User: The target is 1-acyl-sn-glycerol-3-phosphate acyltransferase from Streptomycetaceae.

Target sequence: MSEASSDRAPSGRTPSAEAPSVRGAEVGRRIGVGLMYGLWKPRVLGAWKVPTTGPVILAVNHSHNIDGPMVMGVAPRPTHFLIKKEAFIGPLDPFLLGIGQVKVDRSTADRTAITQALAVLEHGGVLGIFPEGTRGEGDFASLRAGLSYFAVRSGAPIVPVAVLGSTERRGRLIKGLPPLRSRVDVVFGDPFEAGDGSGRRTRKALDEATERIQKQLGAHLDHARRLTGRGCSHPPGDDPRTPGSQERRPG

Starting minibinder sequence: SKLEELKESLIEKLDGPNITLDHMIDVLFIIEMQVEMDPNAKDWGRDMLKEVKKYLKKYIKKHKLNEDDLKKVEDIKELVKKIEELAQ

In silico complex, binder last:
Amino acid sequence: MSEASSDRAPSGRTPSAEAPSVRGAEVGRRIGVGLMYGLWKPRVLGAWKVPTTGPVILAVNHSHNIDGPMVMGVAPRPTHFLIKKEAFIGPLDPFLLGIGQVKVDRSTADRTAITQALAVLEHGGVLGIFPEGTRGEGDFASLRAGLSYFAVRSGAPIVPVAVLGSTERRGRLIKGLPPLRSRVDVVFGDPFEAGDGSGRRTRKALDEATERIQKQLGAHLDHARRLTGRGCSHPPGDDPRTPGSQERRPG
Amino acid sequence: SKLEELKESLIEKLDGPNITLDHMIDVLFIIEMQVEMDPNAKDWGRDMLKEVKKYLKKYIKKHKLNEDDLKKVEDIKELVKKIEELAQ
């Protein structure tokens, strides 16, 4: 550790100047490996598609509530996820911050979280985003806008990631998690660029990026479902009957 | 209250001595995200656009603008127009 790193202002008032801990994210990845392979049976497809160096945005489509730890444990690089502030309860707060994760208040355009996310990308790191968020209509539109902004602002390629799990309810320890020791498929897609390569941050470039992202993420999720033999994006159980159809997102 | 905190943060950035046109573009993207996320932020968004326009005018008066700067000023105006449409 160099003397320059100790010159940082100890004031918490300037959190926008510091990127999340890379070393913390390395530790978090190893913890995720232990959890993922210890508690579930991951099948990882296409992890080699993640660029080995440089900034990358992992855009993770939700299928269950465990997507963060699963992607951290199967991604080939340490990843810094935007995690809703509600997950930072008690001792989890210093833990998640310590493993380099970024707390975000999804009720506003959280400037601190946005600055930290950009800092990850500026330092050549991997930023993880759940553009659909927890299942809810409002989250999709705003998270898509944020993803487009990060991609255009940073120029980083986007790698779509689909996390697909068993819908069996037996063996569940916690609501919203796949049953223990069940198969969980994590499918990485081809990296793509959201921008047009010009380097300009124009309204047109942002709109085109949003369209490209929406198309590519949708196509990847459909591809991942076919590849793994899973037809439903988010069934909480093994019953896709009519009462669950309104909970299924169109598109 | 959270909108007021965001406003103070963005104004602080705009009022900084080393503000650039790229910083104004970044502020506009943040305003856009907030207006898209929260339908109740449309009035707030319109107020924030007035602030950005004010700081843009100050910037133009204080600095010599080269061709790249003029393009960025056009980009800022297009972003403002888009956000005004969202905030209606």

Expert: Each effect described here rests on how a structure prediction model rates the interface, so structures and outcomes alike are computed, not measured.

User: Tell me whether D75E affects how the binder binds the target.

Expert: It seems to: predicted binding weakens. Asp75, on binder helix 4, forms a salt bridge with target Arg200 and rests against Thr202. Glutamate keeps the charge but reaches farther, which may spoil the fit, though the mutant has no reliable pose to confirm this. The starting sequence remains the working design.

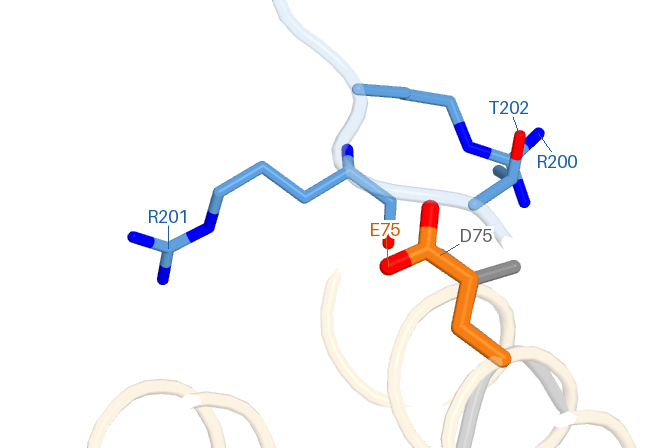
D75E is overlaid on the earlier pose near target Arg200, Arg201 and Thr202, with the old side chain gray, the new one orange and target residues blue. These views use one predicted model apiece and draw its polar contacts as dashes; only those that persist from model to model count as bonds in the text.

User: What's the likely effect of L6V/D75Q?

Expert: Likely a loss in binding. Leu6, on binder helix 1, only grazes target Ala109 and Arg111, while glutamine at 75 removes the charge that pairs with target Arg200. The mutant's placement is uncertain and either substitution could be responsible, but both results at 75 fit a preference for aspartate.

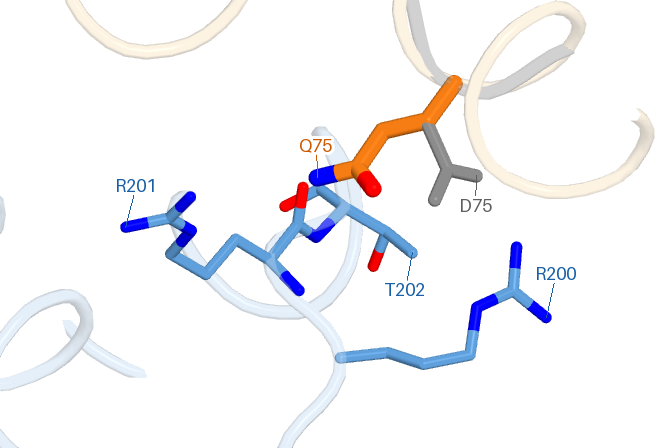
D75Q is overlaid on the earlier pose beside target Arg200, Arg201 and Thr202.

User: Would you expect E32L/E36D to help this binder engage the target?

Expert: No, it should hinder engagement. On binder helix 2, Glu32 pairs with target Arg203, whereas Glu36 has no consistent partner. Leucine cannot form that salt bridge, a plausible cost, although the new contacts are unresolved.

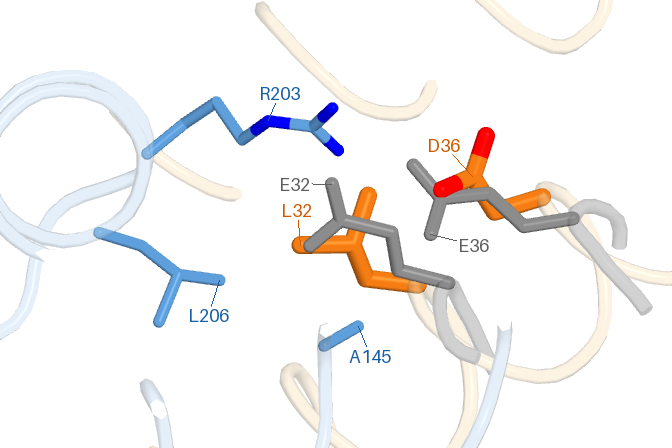
E32L/E36D is shown with target Ala145, Arg203 and Leu206.

User: Does the K2L/F29L mutant show enhanced affinity over the working design?

Expert: No, predicted affinity is diminished. Lys2, on binder helix 1, pairs with target Asp105 but lies near the like-charged Lys85. Phe29, on helix 2, nestles against target Tyr149, Arg201 and Leu206. No dependable pose emerges; losing either the salt bridge or the broad aromatic surface could matter.

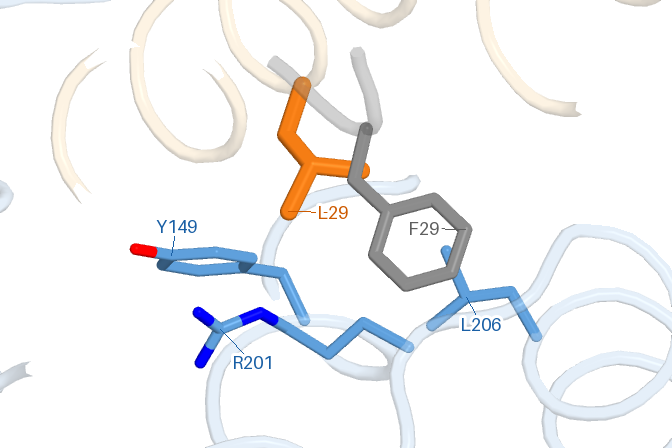
F29L is shown with target Tyr149, Arg201 and Leu206.

User: Tell me whether I25L/K82R affects binding.

Expert: It seems to: predicted binding improves greatly. On binder helix 2, Leu25 keeps isoleucine's contact with target Arg201 and adds a backbone hydrogen bond to target Tyr149. On helix 4, Arg82 lies against target Arg203 despite their like charges, as lysine does.

Elsewhere, binder Leu10 meets target Arg111, the backbone of binder Asp26 bonds to target Tyr149, and binder Phe29 trades target Leu206 for Gly146. Binder Asp22 loses its packing against target Arg201. Leucine, which branches farther from the backbone, may let helix 2 settle better, but neither substitution can be credited alone. Both enter the working design.

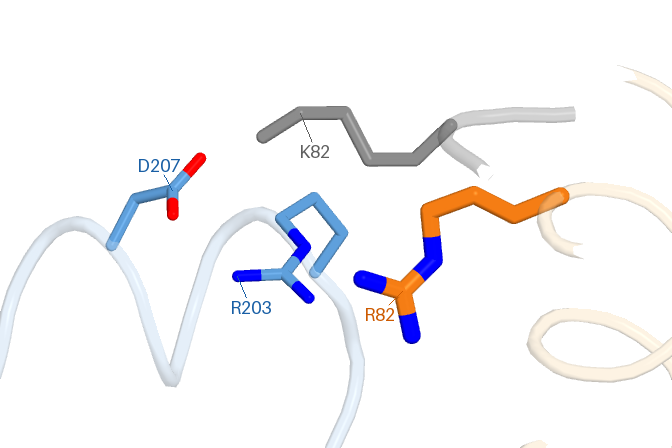
K82R is shown with target Arg203 and Asp207.

User: What's the likely effect of L25R/M37R?

Expert: Likely a large loss in binding. Binder Leu25 contacts target Tyr149 and Arg201, and Met37, farther along helix 2, lies against target Ser107 and Thr108. The mutant cannot be placed with confidence. Both substitutions bring positive charge toward an arginine-rich surface, so repulsion is a reasonable guess.

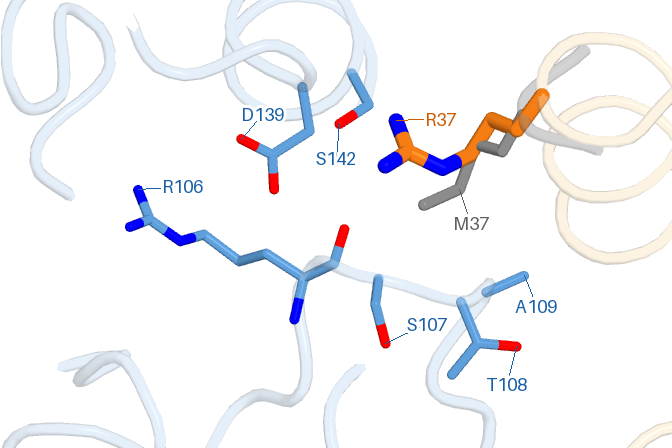
M37R is overlaid on the earlier pose near target Arg106, Ser107 and Thr108.

User: Would you expect F29V/M33F to help the binder engage?

Expert: No, it should hinder engagement severely. Binder Phe29 sits among target Ile114, Ala145, Gly146 and Tyr149, and its helix 2 neighbor Met33 also touches Ile114. Valine may underfill this largely nonpolar patch, or a rigid ring at 33 may crowd it. There is no trustworthy pose to decide between these readings.

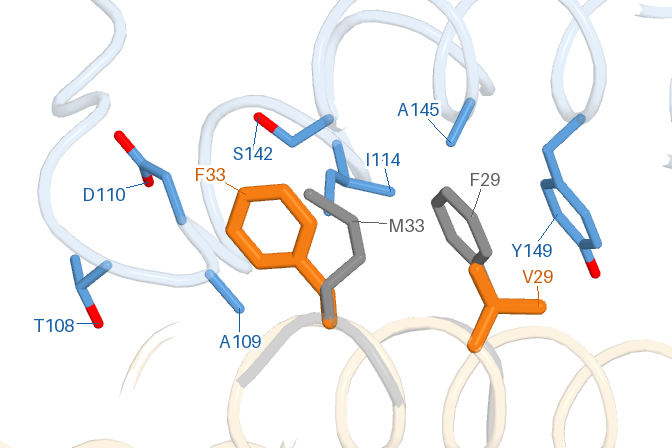
F29V/M33F is overlaid on the earlier pose near target Ile114, Ala145 and Tyr149.

User: Does S9R/L25V show enhanced affinity over the working design?

Expert: No, modelled affinity is sharply diminished. Ser9, on binder helix 1, hydrogen-bonds to target Arg111, which an arginine might repel. Valine at 25 is shorter than leucine and less suited to a helix, so it might fit target Tyr149 and Arg201 poorly. Both ideas are tentative, since the mutant's contacts are uncertain.

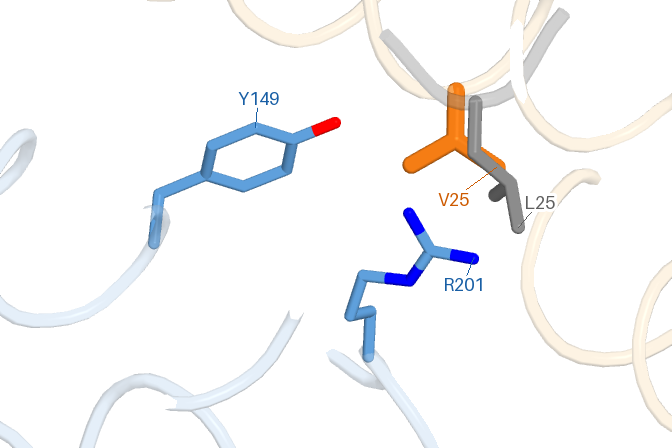
L25V is shown with target Tyr149 and Arg201.

User: Tell me whether P17V/D22W affects binding.

Expert: It seems to: predicted binding weakens greatly. Pro17 occupies a binder loop with no lasting target contact, while Asp22, on helix 2, touches target Arg153 and forms a salt bridge with Arg201. No clear binding arrangement emerges. Trading that acid for a bulky ring may be costly, though removing proline could also alter the loop.

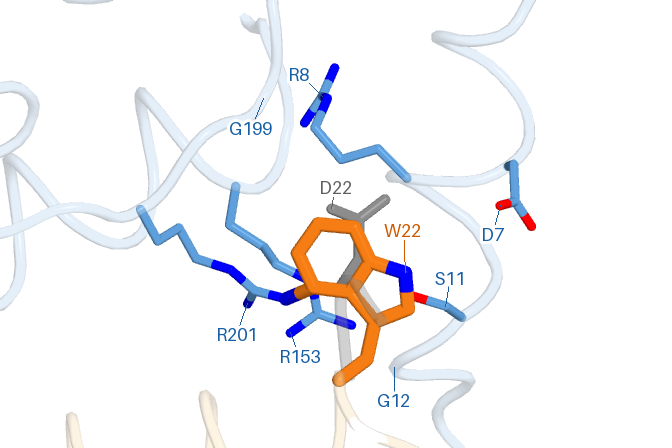
D22W is shown with target residues including Gly12, Arg153 and Arg201.

User: What's the likely effect of L79V?

Expert: Likely a gain in binding. Leu79, on binder helix 4, only brushes target Arg201, and the smaller valine does the same, so the contacts don't explain the gain. L79V joins the working design.

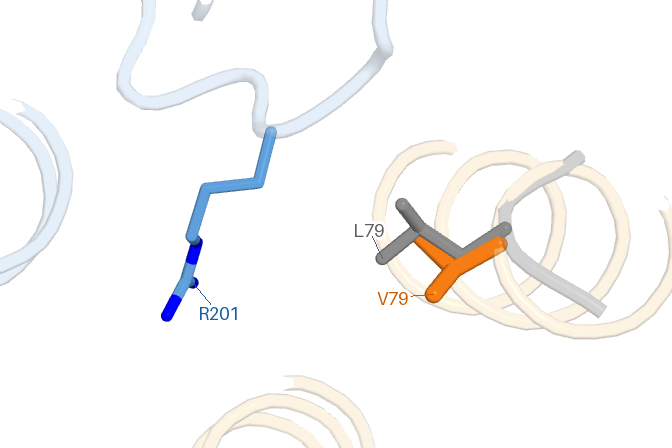
L79V is shown with target Arg201.

User: Would you expect D26W/R82S to help engagement?

Expert: No, I'd expect much poorer engagement. Asp26, on binder helix 2, hydrogen-bonds to target Tyr149 through both side chain and backbone, and forms a salt bridge with target Arg153. Binder Arg82 leans on target Arg203. Tryptophan lacks the carboxylate and serine has little reach, so either could hurt; the resulting pose is unreliable.

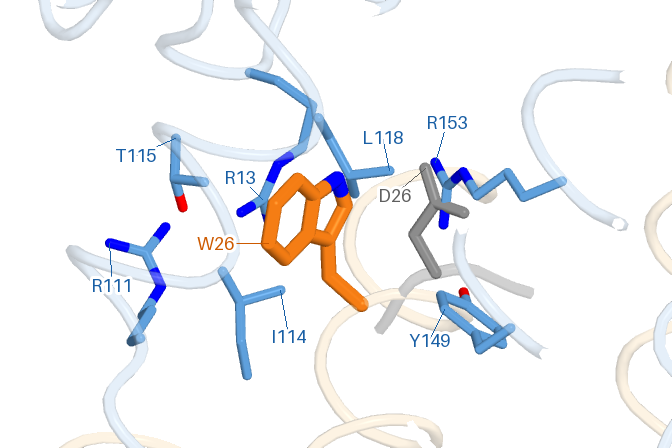
D26W is shown with target residues including Leu118, Tyr149 and Arg153.

User: Does G16H show enhanced affinity over the working design?

Expert: No, predicted affinity is comparable. Neither glycine nor histidine at this binder loop position holds a stable target contact, which may explain the tolerance. Binder Gln34 loses its packing against target Thr108 without evident cost. The working design keeps Gly16.

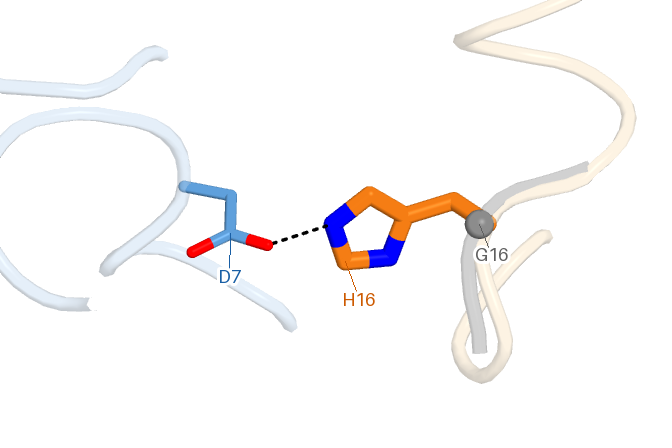
G16H is shown near target Asp7, with the old binder overlaid on the new pose.

User: Tell me whether L10T affects binding.

Expert: It doesn't appear to in the predictions. Leu10, on binder helix 1, rests against target Arg111, which threonine scarcely reaches. Binder Ile30 also loses contact with target Ile114, and binder Glu78 loses its hydrogen bond to the backbone of target Arg203. New salt bridges from binder Glu32 and Glu36 to that arginine may compensate. Leu10 stays.

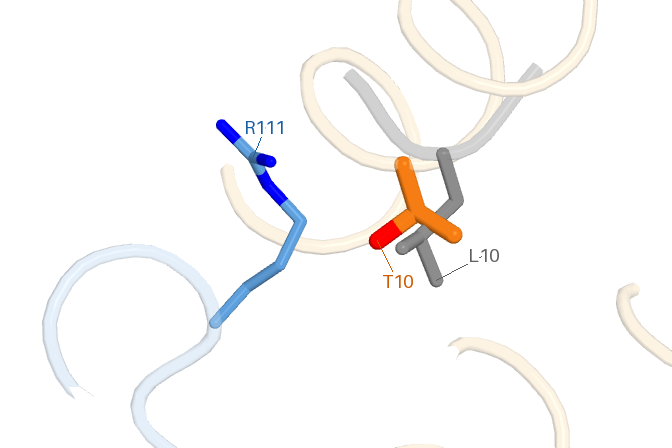
L10T is shown with target Arg111.

User: What's the likely effect of M37E/R82I?

Expert: Likely a large loss in binding. Binder Met37 lies along target Arg106, Ser107 and Thr108, whereas glutamate instead hydrogen-bonds to target Ser142. Isoleucine at 82 retains little of arginine's contact with target Arg203. Binder Lys2 parts from target Lys85 and Asp105, and binder Gln34 from target Thr108. Binder Glu32 and Glu36 gain salt bridges to Arg203, apparently too little to offset these losses. Neither substitution can be singled out.

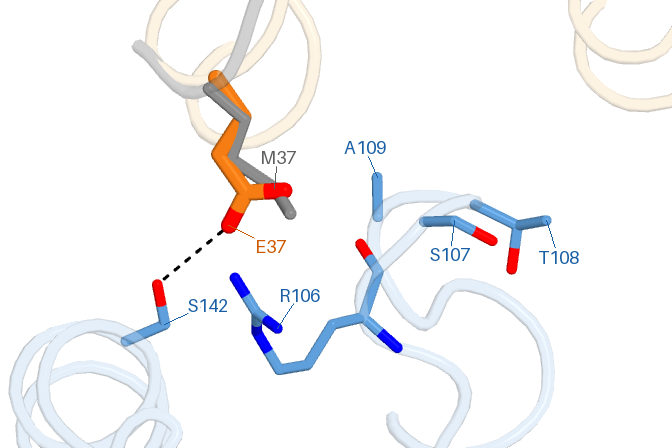
M37E is shown with target Arg106, Ser107, Thr108, Ala109 and Ser142.

User: Would you expect Q34V to help the binder engage?

Expert: No, it should hinder engagement greatly. Gln34, on binder helix 2, touches target Thr108 and hydrogen-bonds to the backbone of Ala109. Valine has no amide and merely skims Ala109. Binder Met37 also loses target Ser107, and binder Glu78 its bond to target Arg203, although binder Glu32 and Glu36 again pair with that arginine. Since G16H sheds the Thr108 contact harmlessly, the bond to Ala109 is probably glutamine's more important contribution.

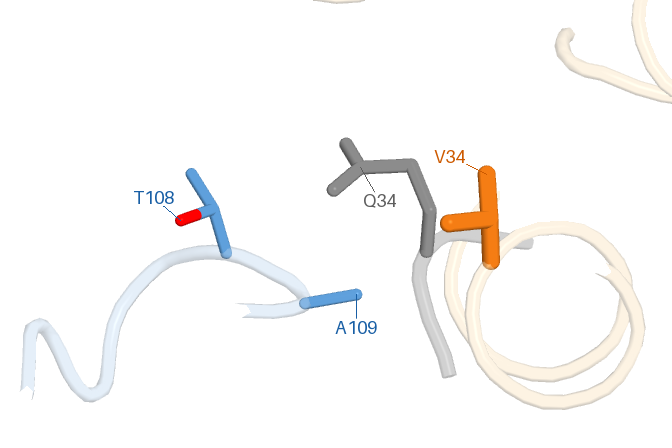
Q34V is shown with target Thr108 and Ala109.

User: Does M37I/L70D show enhanced affinity over the working design?

Expert: No, computed affinity is comparable. Binder Ile37 keeps methionine's contact with target Thr108 but gives up Arg106 and Ser107. Position 70, on binder helix 4, has no persistent target contact with either side chain, and binder Lys2 is no longer close to target Lys85. Nonpolar contact with Thr108 may be enough at 37. Neither substitution is kept.

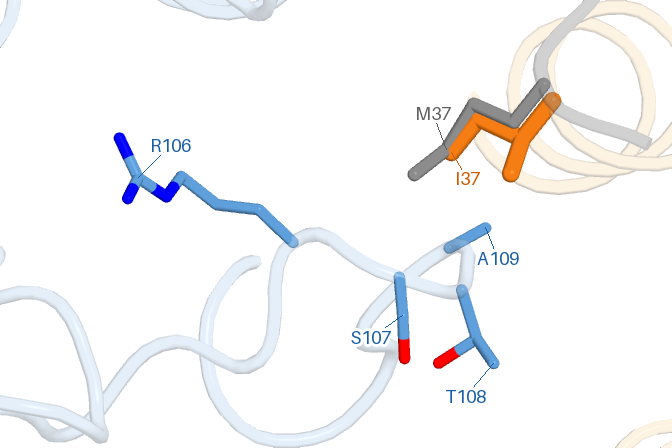
M37I is shown with target Arg106, Ser107, Thr108 and Ala109.

User: Tell me whether K13M affects binding.

Expert: It seems to: predicted binding improves. Lys13, on binder helix 1, has no regular target partner in the working design, whereas methionine settles against target Arg111 and Thr115. A flexible, uncharged chain can presumably lie along the arginine without repulsion. Binder Gln34 again loses its packing against target Thr108. K13M is carried forward.

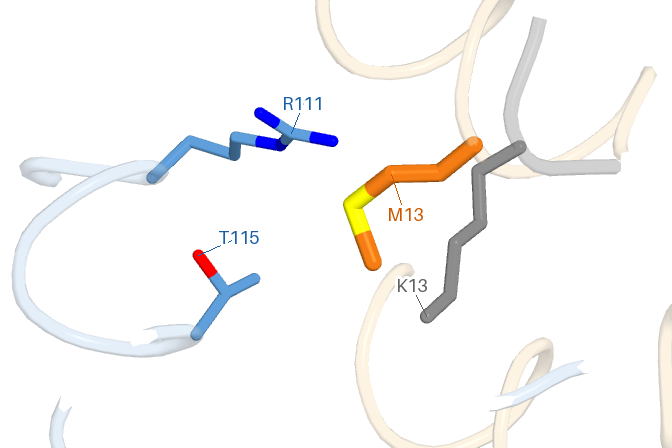
K13M is shown with target Arg111 and Thr115.

User: Which design ranks best overall?

Expert: The K13M/I25L/L79V/K82R mutant, which ranks far above the start and has a confidently predicted interface.

Its sequence: SKLEELKESLIEMLDGPNITLDHMLDVLFIIEMQVEMDPNAKDWGRDMLKEVKKYLKKYIKKHKLNEDDLKKVEDIKEVVKRIEELAQ

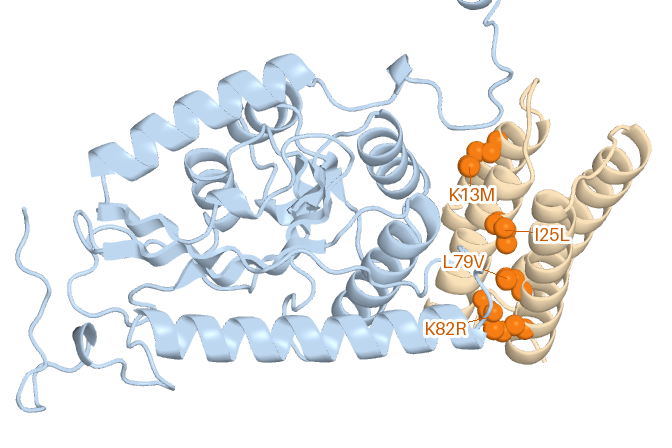
The whole final complex is shown with the target pale blue, the binder pale orange and the side chains that differ from the start as orange spheres.

User: What does this target want from a binder?

Expert: The predictions favor a helix 2 that combines nonpolar packing with well-placed polar groups. Binder Leu25 lies against target Arg201, aromatic Phe29 covers the target patch around Ile114 and Tyr149, and binder Ile30 and Met33 add contact with Ile114. Binder Gln34 supplies an amide for the backbone of target Ala109, and position 37 appears to accept methionine or isoleucine against target Thr108.

Around that center, the favored design meets target arginines with acids: Asp22 with Arg201, Asp26 with Arg153, Glu32 with Arg203 and Asp75 with Arg200. Charge is not the whole story, since uncharged binder Ser9 and Met13 suit target Arg111, and binder Arg82 lies against target Arg203 despite their like charges.

Single substitutions give the clearest support for Met13, Gln34, Asp75 and Val79, the last without a structural explanation. The predictions argue against removing the amide at 34 or lengthening the acid at 75. Less certainly, because these changes come in pairs, they disfavor bulky rings at 22, 26 or 33, smaller side chains at 25, 29 or 82, arginine at 9 or 25, leucine at 2 or 32, and either charge at 37.